The target is a DeoR/GlpR family DNA-binding transcription regulator from Vibrio taketomensis.

Target sequence: MFDCSTTSLCIVQELIKSEKKVTIISNSSIVNDYVKGSSLKLIMIGGIYCDDNDSYTGSIAIDLLSKFSANRAFISCPSFNLEKGLYDNSEDEAMIRHLMMKNSKQVILVVDHTKFDSFSLMKISDVDCVDILITDKKLTDDEQRICSTSNITIL

Starting minibinder sequence: GSEFKLIRKLLLFILRLFEEEDEDVVLVFSGDDDKPVFGAVAMFLKFLVKKKKGKKSKEEKKKIMEKIIEKFEEEEEEENN

The predicted pose of the binder on its target:
Amino acid sequence: MFDCSTTSLCIVQELIKSEKKVTIISNSSIVNDYVKGSSLKLIMIGGIYCDDNDSYTGSIAIDLLSKFSANRAFISCPSFNLEKGLYDNSEDEAMIRHLMMKNSKQVILVVDHTKFDSFSLMKISDVDCVDILITDKKLTDDEQRICSTSNITIL
Amino acid sequence: GSEFKLIRKLLLFILRLFEEEDEDVVLVFSGDDDKPVFGAVAMFLKFLVKKKKGKKSKEEKKKIMEKIIEKFEEEEEEENN
Repeated sequence: MFDCSTTSLCIVQELIKSEKKVTIISNSSIVNDYVKGSSLKLIMIGGIYCDDNDSYTGSIAIDLLSKFSANRAFISCPSFNLEKGLYDNSEDEAMIRHLMMKNSKQVILVVDHTKFDSFSLMKISDVDCVDILITDKKLTDDEQRICSTSNITIL
Repeated sequence: GSEFKLIRKLLLFILRLFEEEDEDVVLVFSGDDDKPVFGAVAMFLKFLVKKKKGKKSKEEKKKIMEKIIEKFEEEEEEENN
């Protein structure tokens, strides 16, 4: 005698398709800590560790990262301006982020409102490399127009 | 809450990406600047790929997403204090 919920669950589980495989490439120690013990494949880009960003950078990290290509890059940065581009606090971080953007088919920029029009020293890239902007900021009409002109999808 | 909005938008995008992609997917994540936003993405992806849970319902995925968001909201409040 089977109750409906138990039997239904077993049938649904048998109909579930194979899990897709996801590979993550990251220079972030935080991402690595969250991925441990999972079926996700992690390619950790190591190099010189930076406590300020919990990340690895430097020429070894650049060399390793250059060997890969990806479907999508999820990029954050400390400073963003729709006319001037993406900016970083250090050359080492800027170089890593720039390469991630160049080696990926689609670039998703993730920045909160505090990053808009703030100051940072090193340019990462122009905005024409960004495909999707994910932000909590309510964009002005001018900002929305710039995104439309630059083919940036706002989420 | 502006940071709540950001993480929610990102996780919804990840969910859509995961459901729409039929092939193996290679994703790159930069280091986070001020907040471990990509940590939340990693946690959500870890949930999505667990074999024993199989293909979860949209309601279950949404519940896990909300729990992840709540965790990061609590961490923000502690940092602001």

All structures and binding effects described here come from computation rather than measurement.

## Step 1: L17T

L17, in the binder's first helix, rests against target R72. If L17T is made, binding is likely to be poorer, so the starting design remains the baseline. Threonine still reaches R72, but the binder shifts and its V28 loses target I25 and A70. A shorter, more polar side chain may support the helix less well.

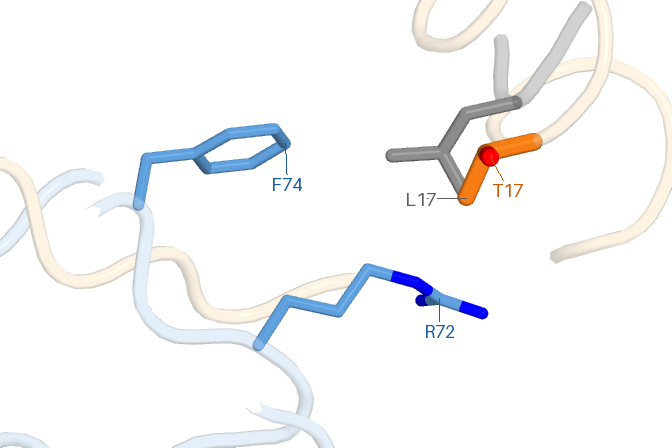
L17T beside target R72 and F74, with the old side chain gray, the new one orange and target residues blue. Dashes in these pictures mark polar contacts in a single prediction; the description keeps to bonds found in a majority of the models.

## Step 2: V28T

V28, on the binder's strand, nestles among target I25, A70, A73 and M100 and pairs its backbone with R72 and F74. What happens to predicted binding with V28T is that it falls sharply. Threonine keeps only F74 and M100 from that set and adds I75. Since it resembles valine in size, the likely problem is a hydroxyl in nonpolar surroundings. The baseline keeps valine.

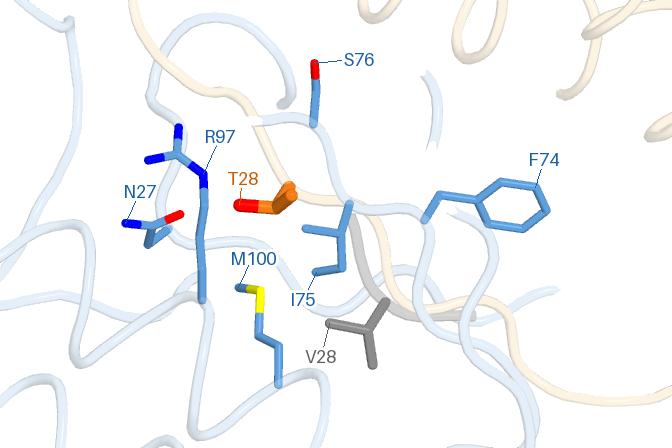
V28T with target N27, F74, I75, S76, R97 and M100, the old binder laid onto the new pose.

## Step 3: D32W

Binder loop residue D32 only grazes target N53 and R97. Following D32W, the modelled complex shows impaired binding, and the mutation is dropped. Tryptophan meets target V110 and hydrogen-bonds to the F74 backbone, but the binder moves and its S30 changes partners. Accommodating the ring may cost more than those contacts return.

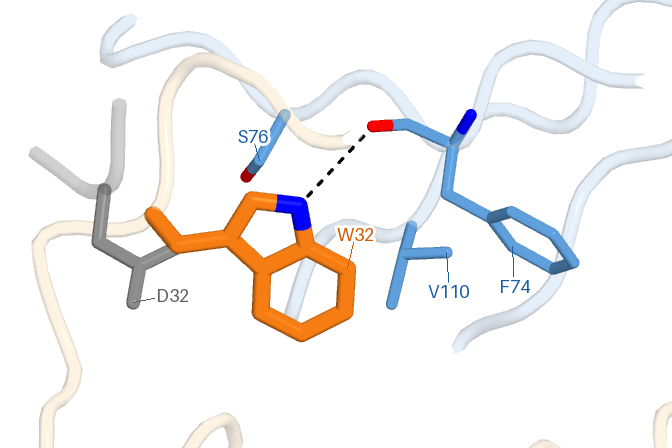
D32W with target F74, S76 and V110.

## Step 4: I14H, F18T and S30D

In the binder's first helix, I14 touches target F74, and F18 lies against target K20 and V22. On its strand, S30 contacts target F74, I75, S76 and R97. Think of I14H, F18T and S30D together as a large downgrade to predicted binding; none is kept. The variant cannot be placed reliably, so its contacts are unknown. Losing hydrophobic side chains while adding a charge could be responsible, but no single mutation can be blamed.

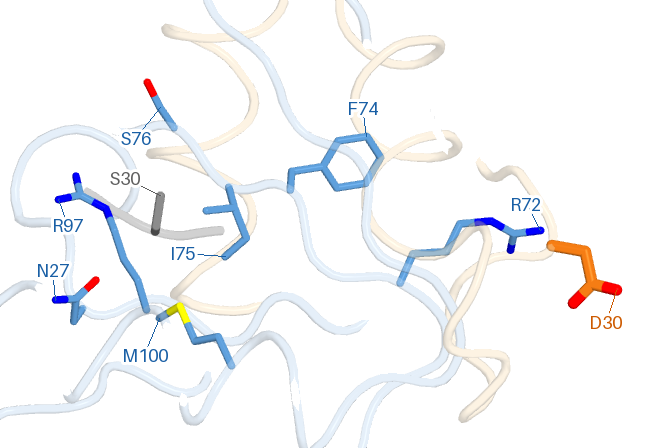
S30D with target N27, R72, F74, I75, S76, R97 and M100, the variant laid onto the baseline's pose.

## Step 5: F29I

Binder strand residue F29 leans on target I24 and F74, with backbone hydrogen bonds to I25 and S26. The expected effect of F29I on affinity is essentially none, and the baseline stands. Isoleucine preserves these contacts and adds target V31, suggesting that an aromatic ring is dispensable here.

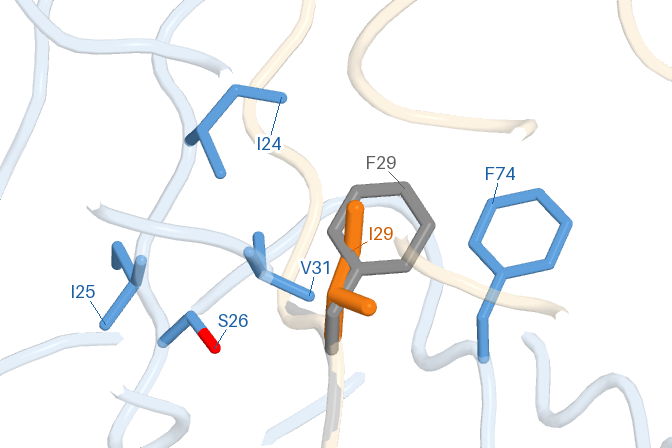
F29I with target I24, I25, S26, V31 and F74.

## Step 6: L17P

This mutation replaces the binder's helical leucine beside target R72 with proline. Variant L17P is predicted to behave as a severely compromised binder and is discarded. The binder repositions, with proline meeting target I11 instead. Proline lacks the backbone hydrogen-bond donor that a helix uses, so it probably distorts this segment.

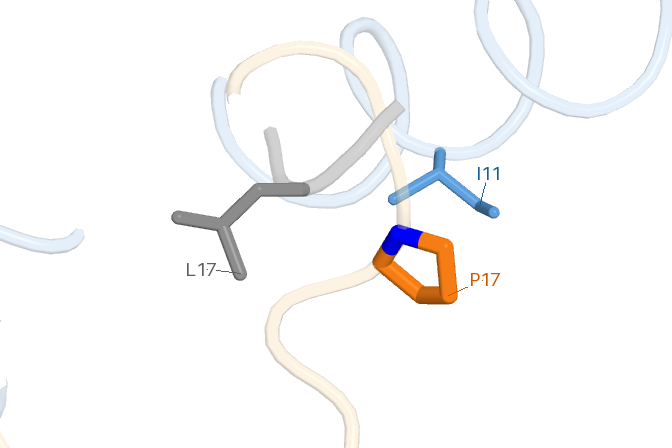
L17P with target I11, the old binder laid onto the new pose.

## Step 7: A42F

A42, in the binder's second helix, lies just within reach of target V31, Y34, V35 and L40. If A42F is made, binding is likely to be better, and this variant becomes the baseline. The ring settles against target I24, V31 and Y34, apparently filling hydrophobic space that alanine's methyl group leaves open.

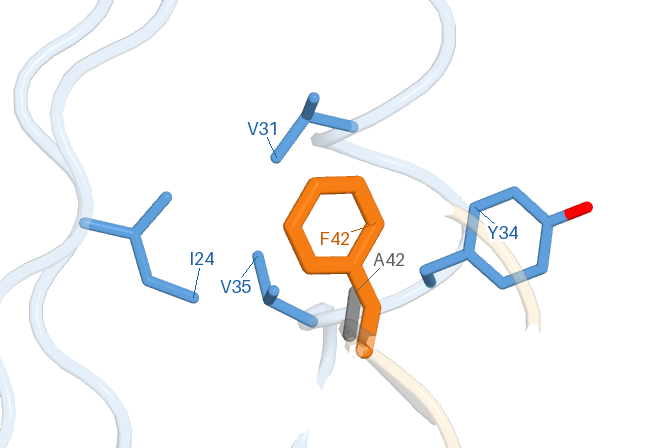
A42F with target I24, V31, Y34 and V35.

## Step 8: V49E

Farther along that binder helix, V49 touches target V22 and L40, and its backbone hydrogen-bonds to S39. With V49E, predicted binding goes down, so valine stays. Glutamate contacts target S38 and S39, hydrogen-bonding to the latter, but leaves V22 and L40. These polar contacts seem a poor exchange for hydrophobic packing.

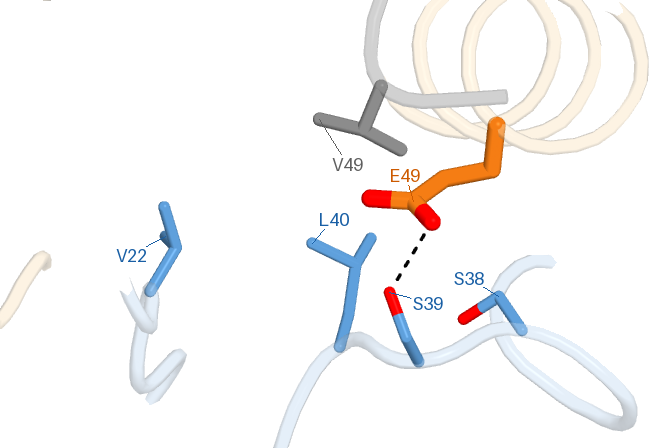
V49E with target V22, S38, S39 and L40.

## Step 9: E23F

Binder loop residue E23 makes only glancing contact with target K20. Following E23F, the complex shows weaker computed binding, and the baseline is unchanged. Phenylalanine finds no lasting partner. The contacts explain little, though an exposed ring may suit this loop less than a negative charge near a lysine.

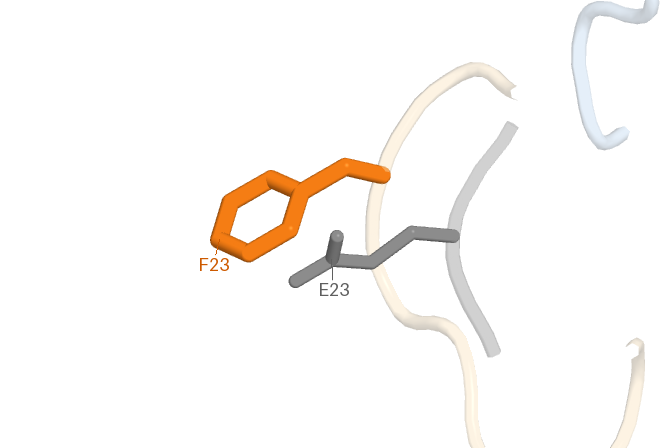
E23F, with no target residue close enough to be drawn.

## Step 10: V26Y

Binder strand residue V26 fits among target T23, I25 and A70, pairing its backbone with N71 and R72. V26Y amounts to a predicted downgrade to binding and is not retained. Tyrosine keeps T23 and N71 but loses I25, A70 and the R72 pairing. Its ring is probably too large for the space valine occupies.

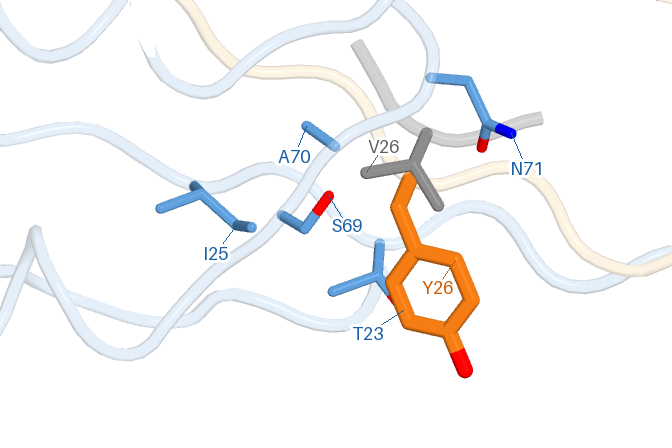
V26Y with target T23, I25, S69, A70 and N71.

## Step 11: V26S, F29I and G39V

Binder V26 sits against target T23, I25 and A70, and binder F29 against target I24 and F74; G39, in the second helix, skims target Y34. The expected effect of V26S, F29I and G39V on affinity is strongly detrimental, and the set is dropped.

Serine loses T23 and I25, isoleucine retains only its backbone bonds, and valine presses on Y34. Because F29I alone is neutral on an earlier baseline, suspicion falls on the small polar serine, the bulk replacing glycine, or the combination.

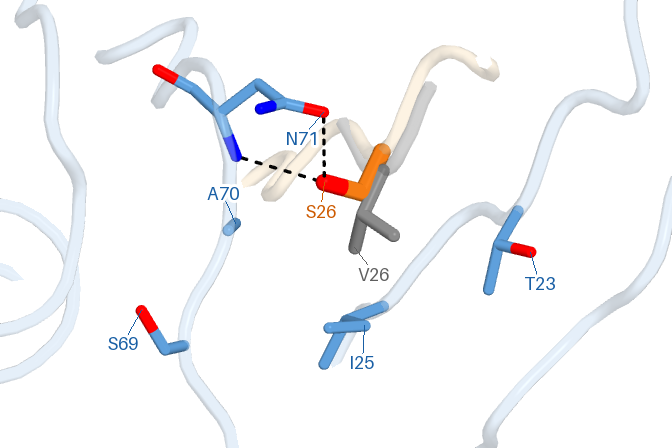
V26S with target T23, I25, S69, A70 and N71.

## Step 12: L17I

Here the binder leucine lying against target R72 becomes its isomer. Variant L17I is predicted to bind about as well as the baseline, which keeps leucine. Isoleucine maintains the R72 contact. It branches near the backbone as threonine does, so threonine's penalty more plausibly reflects size or polarity than branching.

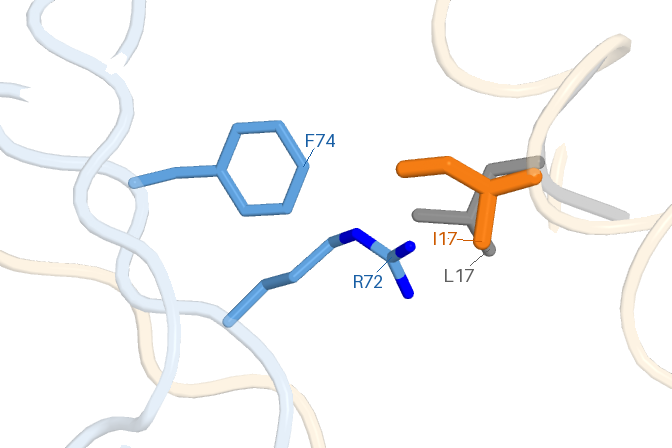
L17I with target R72 and F74.

## Step 13: L45F

L45, in the binder's second helix, contacts target L40. If L45F is made, binding is expected to be far poorer, so leucine remains. Phenylalanine loses L40 and scarcely reaches target I24. The rigid ring may fit badly where leucine sits, although the contact changes hardly explain so large a penalty.

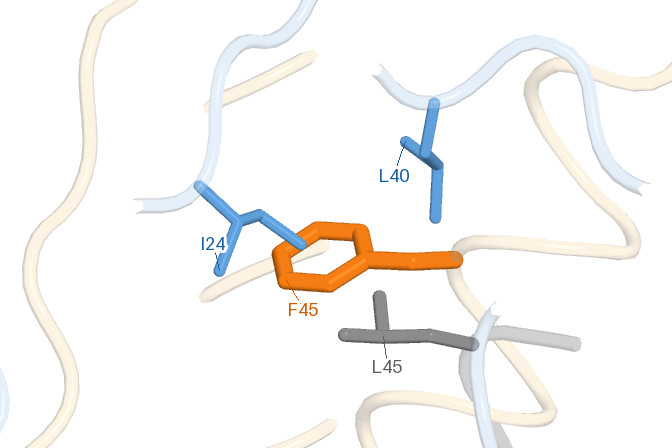
L45F with target I24 and L40.

## Step 14: V25L

V25 begins the binder's strand, pairing with the backbone of target K21 and T23 and touching V22 and N71. What happens to computed binding with V25L is that it goes up, making this the baseline. Leucine preserves the pairing and lies against target K20 and V22. Its longer reach may let it cover the nonpolar part of the lysine side chain.

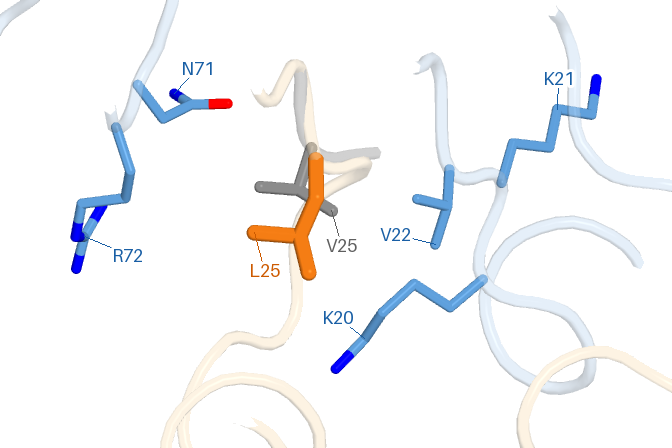
V25L with target K20, K21, V22, N71 and R72.

## Step 15: G31P, D32G and F38W

In the loop after the binder's strand, the G31 backbone hydrogen-bonds to target R97, while D32 has no persistent partner. Second-helix F38 covers target F74, I75, S76 and V110. Following G31P, D32G and F38W, the complex shows improved predicted binding, and all three enter the baseline.

Proline keeps the R97 bond and adds target S28 and V31, glycine brushes S76 and R97, and tryptophan retains F74 and V110. Rigid proline beside flexible glycine may help the loop turn, but the mutations' contributions cannot be separated.

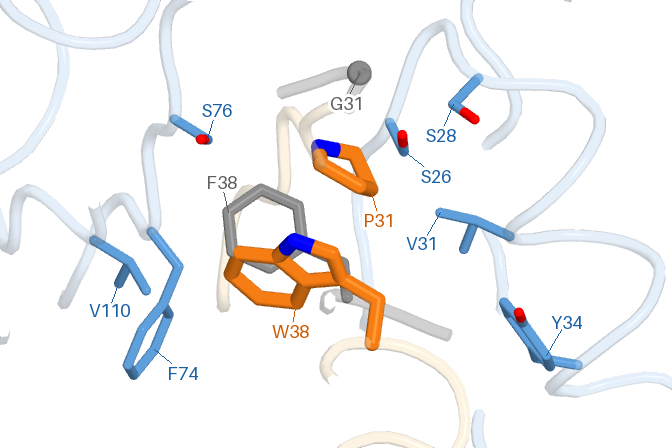
F38W and G31P with target S26, S28, V31, Y34, F74, S76 and V110.

## Step 16: L27F, K51G and M65L

Binder strand residue L27 lies among target V22, I24, R72 and F74. The binder's loop residue K51 has no stable target contact, and its third-helix M65 touches target I16. Think of L27F, K51G and M65L as a major downgrade to modelled binding; the baseline holds.

Phenylalanine keeps the backbone pairing but loses target I24, glycine remains unengaged, and leucine meets target V12 instead of I16. Crowding at the strand, a looser loop or altered helix packing could each contribute.

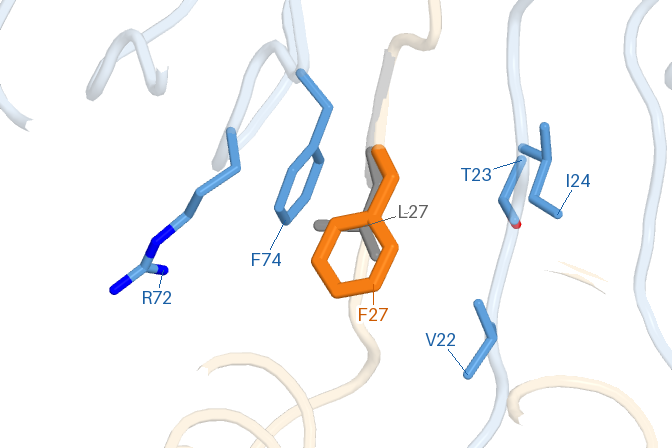
L27F with target V22, T23, I24, R72 and F74.

## Step 17: K67E

K67, in the binder's third helix, makes no sustained contact with the target. No appreciable effect on affinity is expected from K67E, and it is not carried forward. Glutamate is equally unengaged, which probably explains why reversing the charge matters so little.

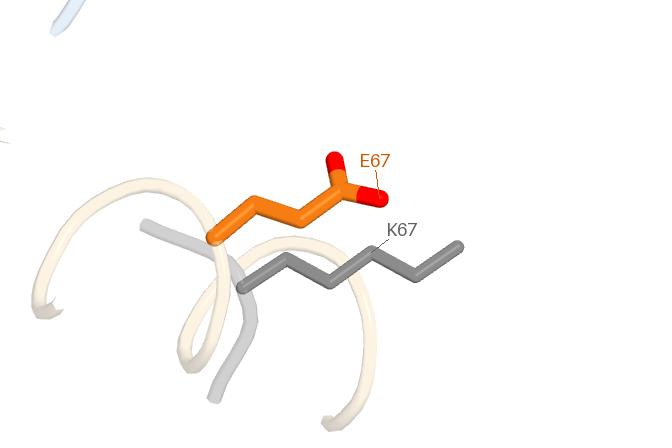
K67E, with no target residue near enough to be shown.

## Step 18: D22K, L27F and V28A

Binder loop residue D22 grazes target K20. On the binder's strand, L27 contacts target V22, I24, R72 and F74, and V28 meets target I25, A70, A73 and M100. The variant with D22K, L27F and V28A behaves in prediction as a compromised binder and is set aside.

Lysine stays at the fringe of K20, phenylalanine again loses I24, and alanine gives up I25 and A70. Both strand positions keep their backbone pairing, which suggests poorer side-chain fit, though charge repulsion may also contribute.

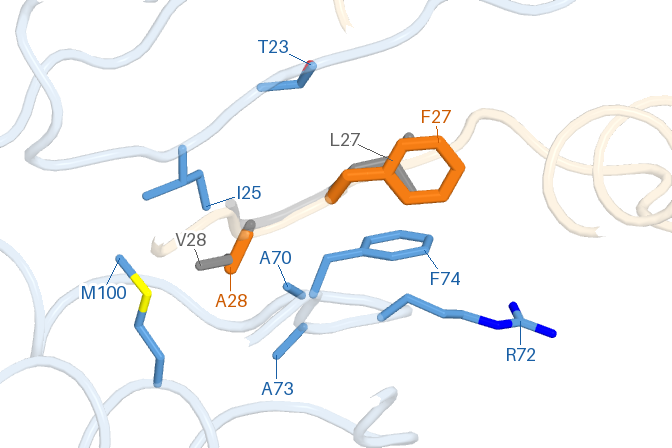
L27F and V28A with target T23, I25, A70, R72, A73, F74 and M100.

## The resulting design

The best design carries V25L, G31P, D32G, F38W and A42F. It is predicted to bind far better than the starting design, and its interface is modelled with confidence.

Final sequence: GSEFKLIRKLLLFILRLFEEEDEDLVLVFSPGDDKPVWGAVFMFLKFLVKKKKGKKSKEEKKKIMEKIIEKFEEEEEEENN

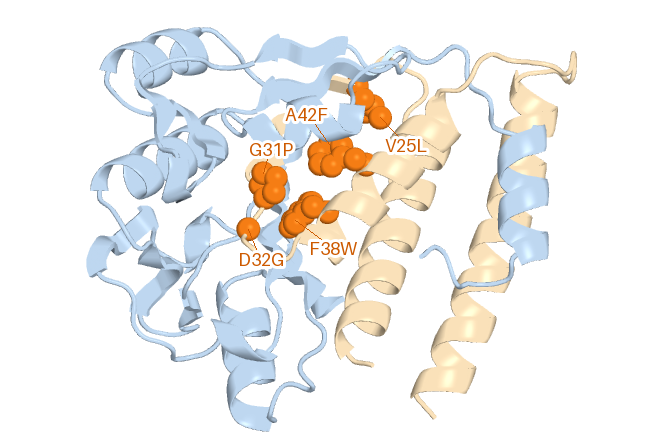
The whole final complex, target pale blue and binder pale orange, with side chains that differ from the start as orange spheres.

## What the target wants

The predictions favor a binder strand that pairs with target K21, T23 and I25 on one side and the N71–S76 segment on the other. Its side chains are best hydrophobic and closely sized: leucine at 25 and 27, valine at 26 and 28, and phenylalanine or, as a lone change, isoleucine at 29.

The binder's helices extend this surface. L6, L10, F13 and I14 cover the target patch around F74, V110 and I134, while leucine or isoleucine at 17 suits target R72. In the second helix, the predictions favor phenylalanine at 42 against target I24, V31 and Y34, with leucine at 45 and valine at 49. Binder P31, G32 and W38 are supported only as a set.

The predictions argue against polar replacements at binder positions 17, 28 and 49, proline at helical position 17, and aromatic rings at 23, 26, 32 and 45. Phenylalanine at 27 is suspect, though tested only in combination. Added bulk appears useful where it fills spare room and leaves the strand's pairing and packing intact.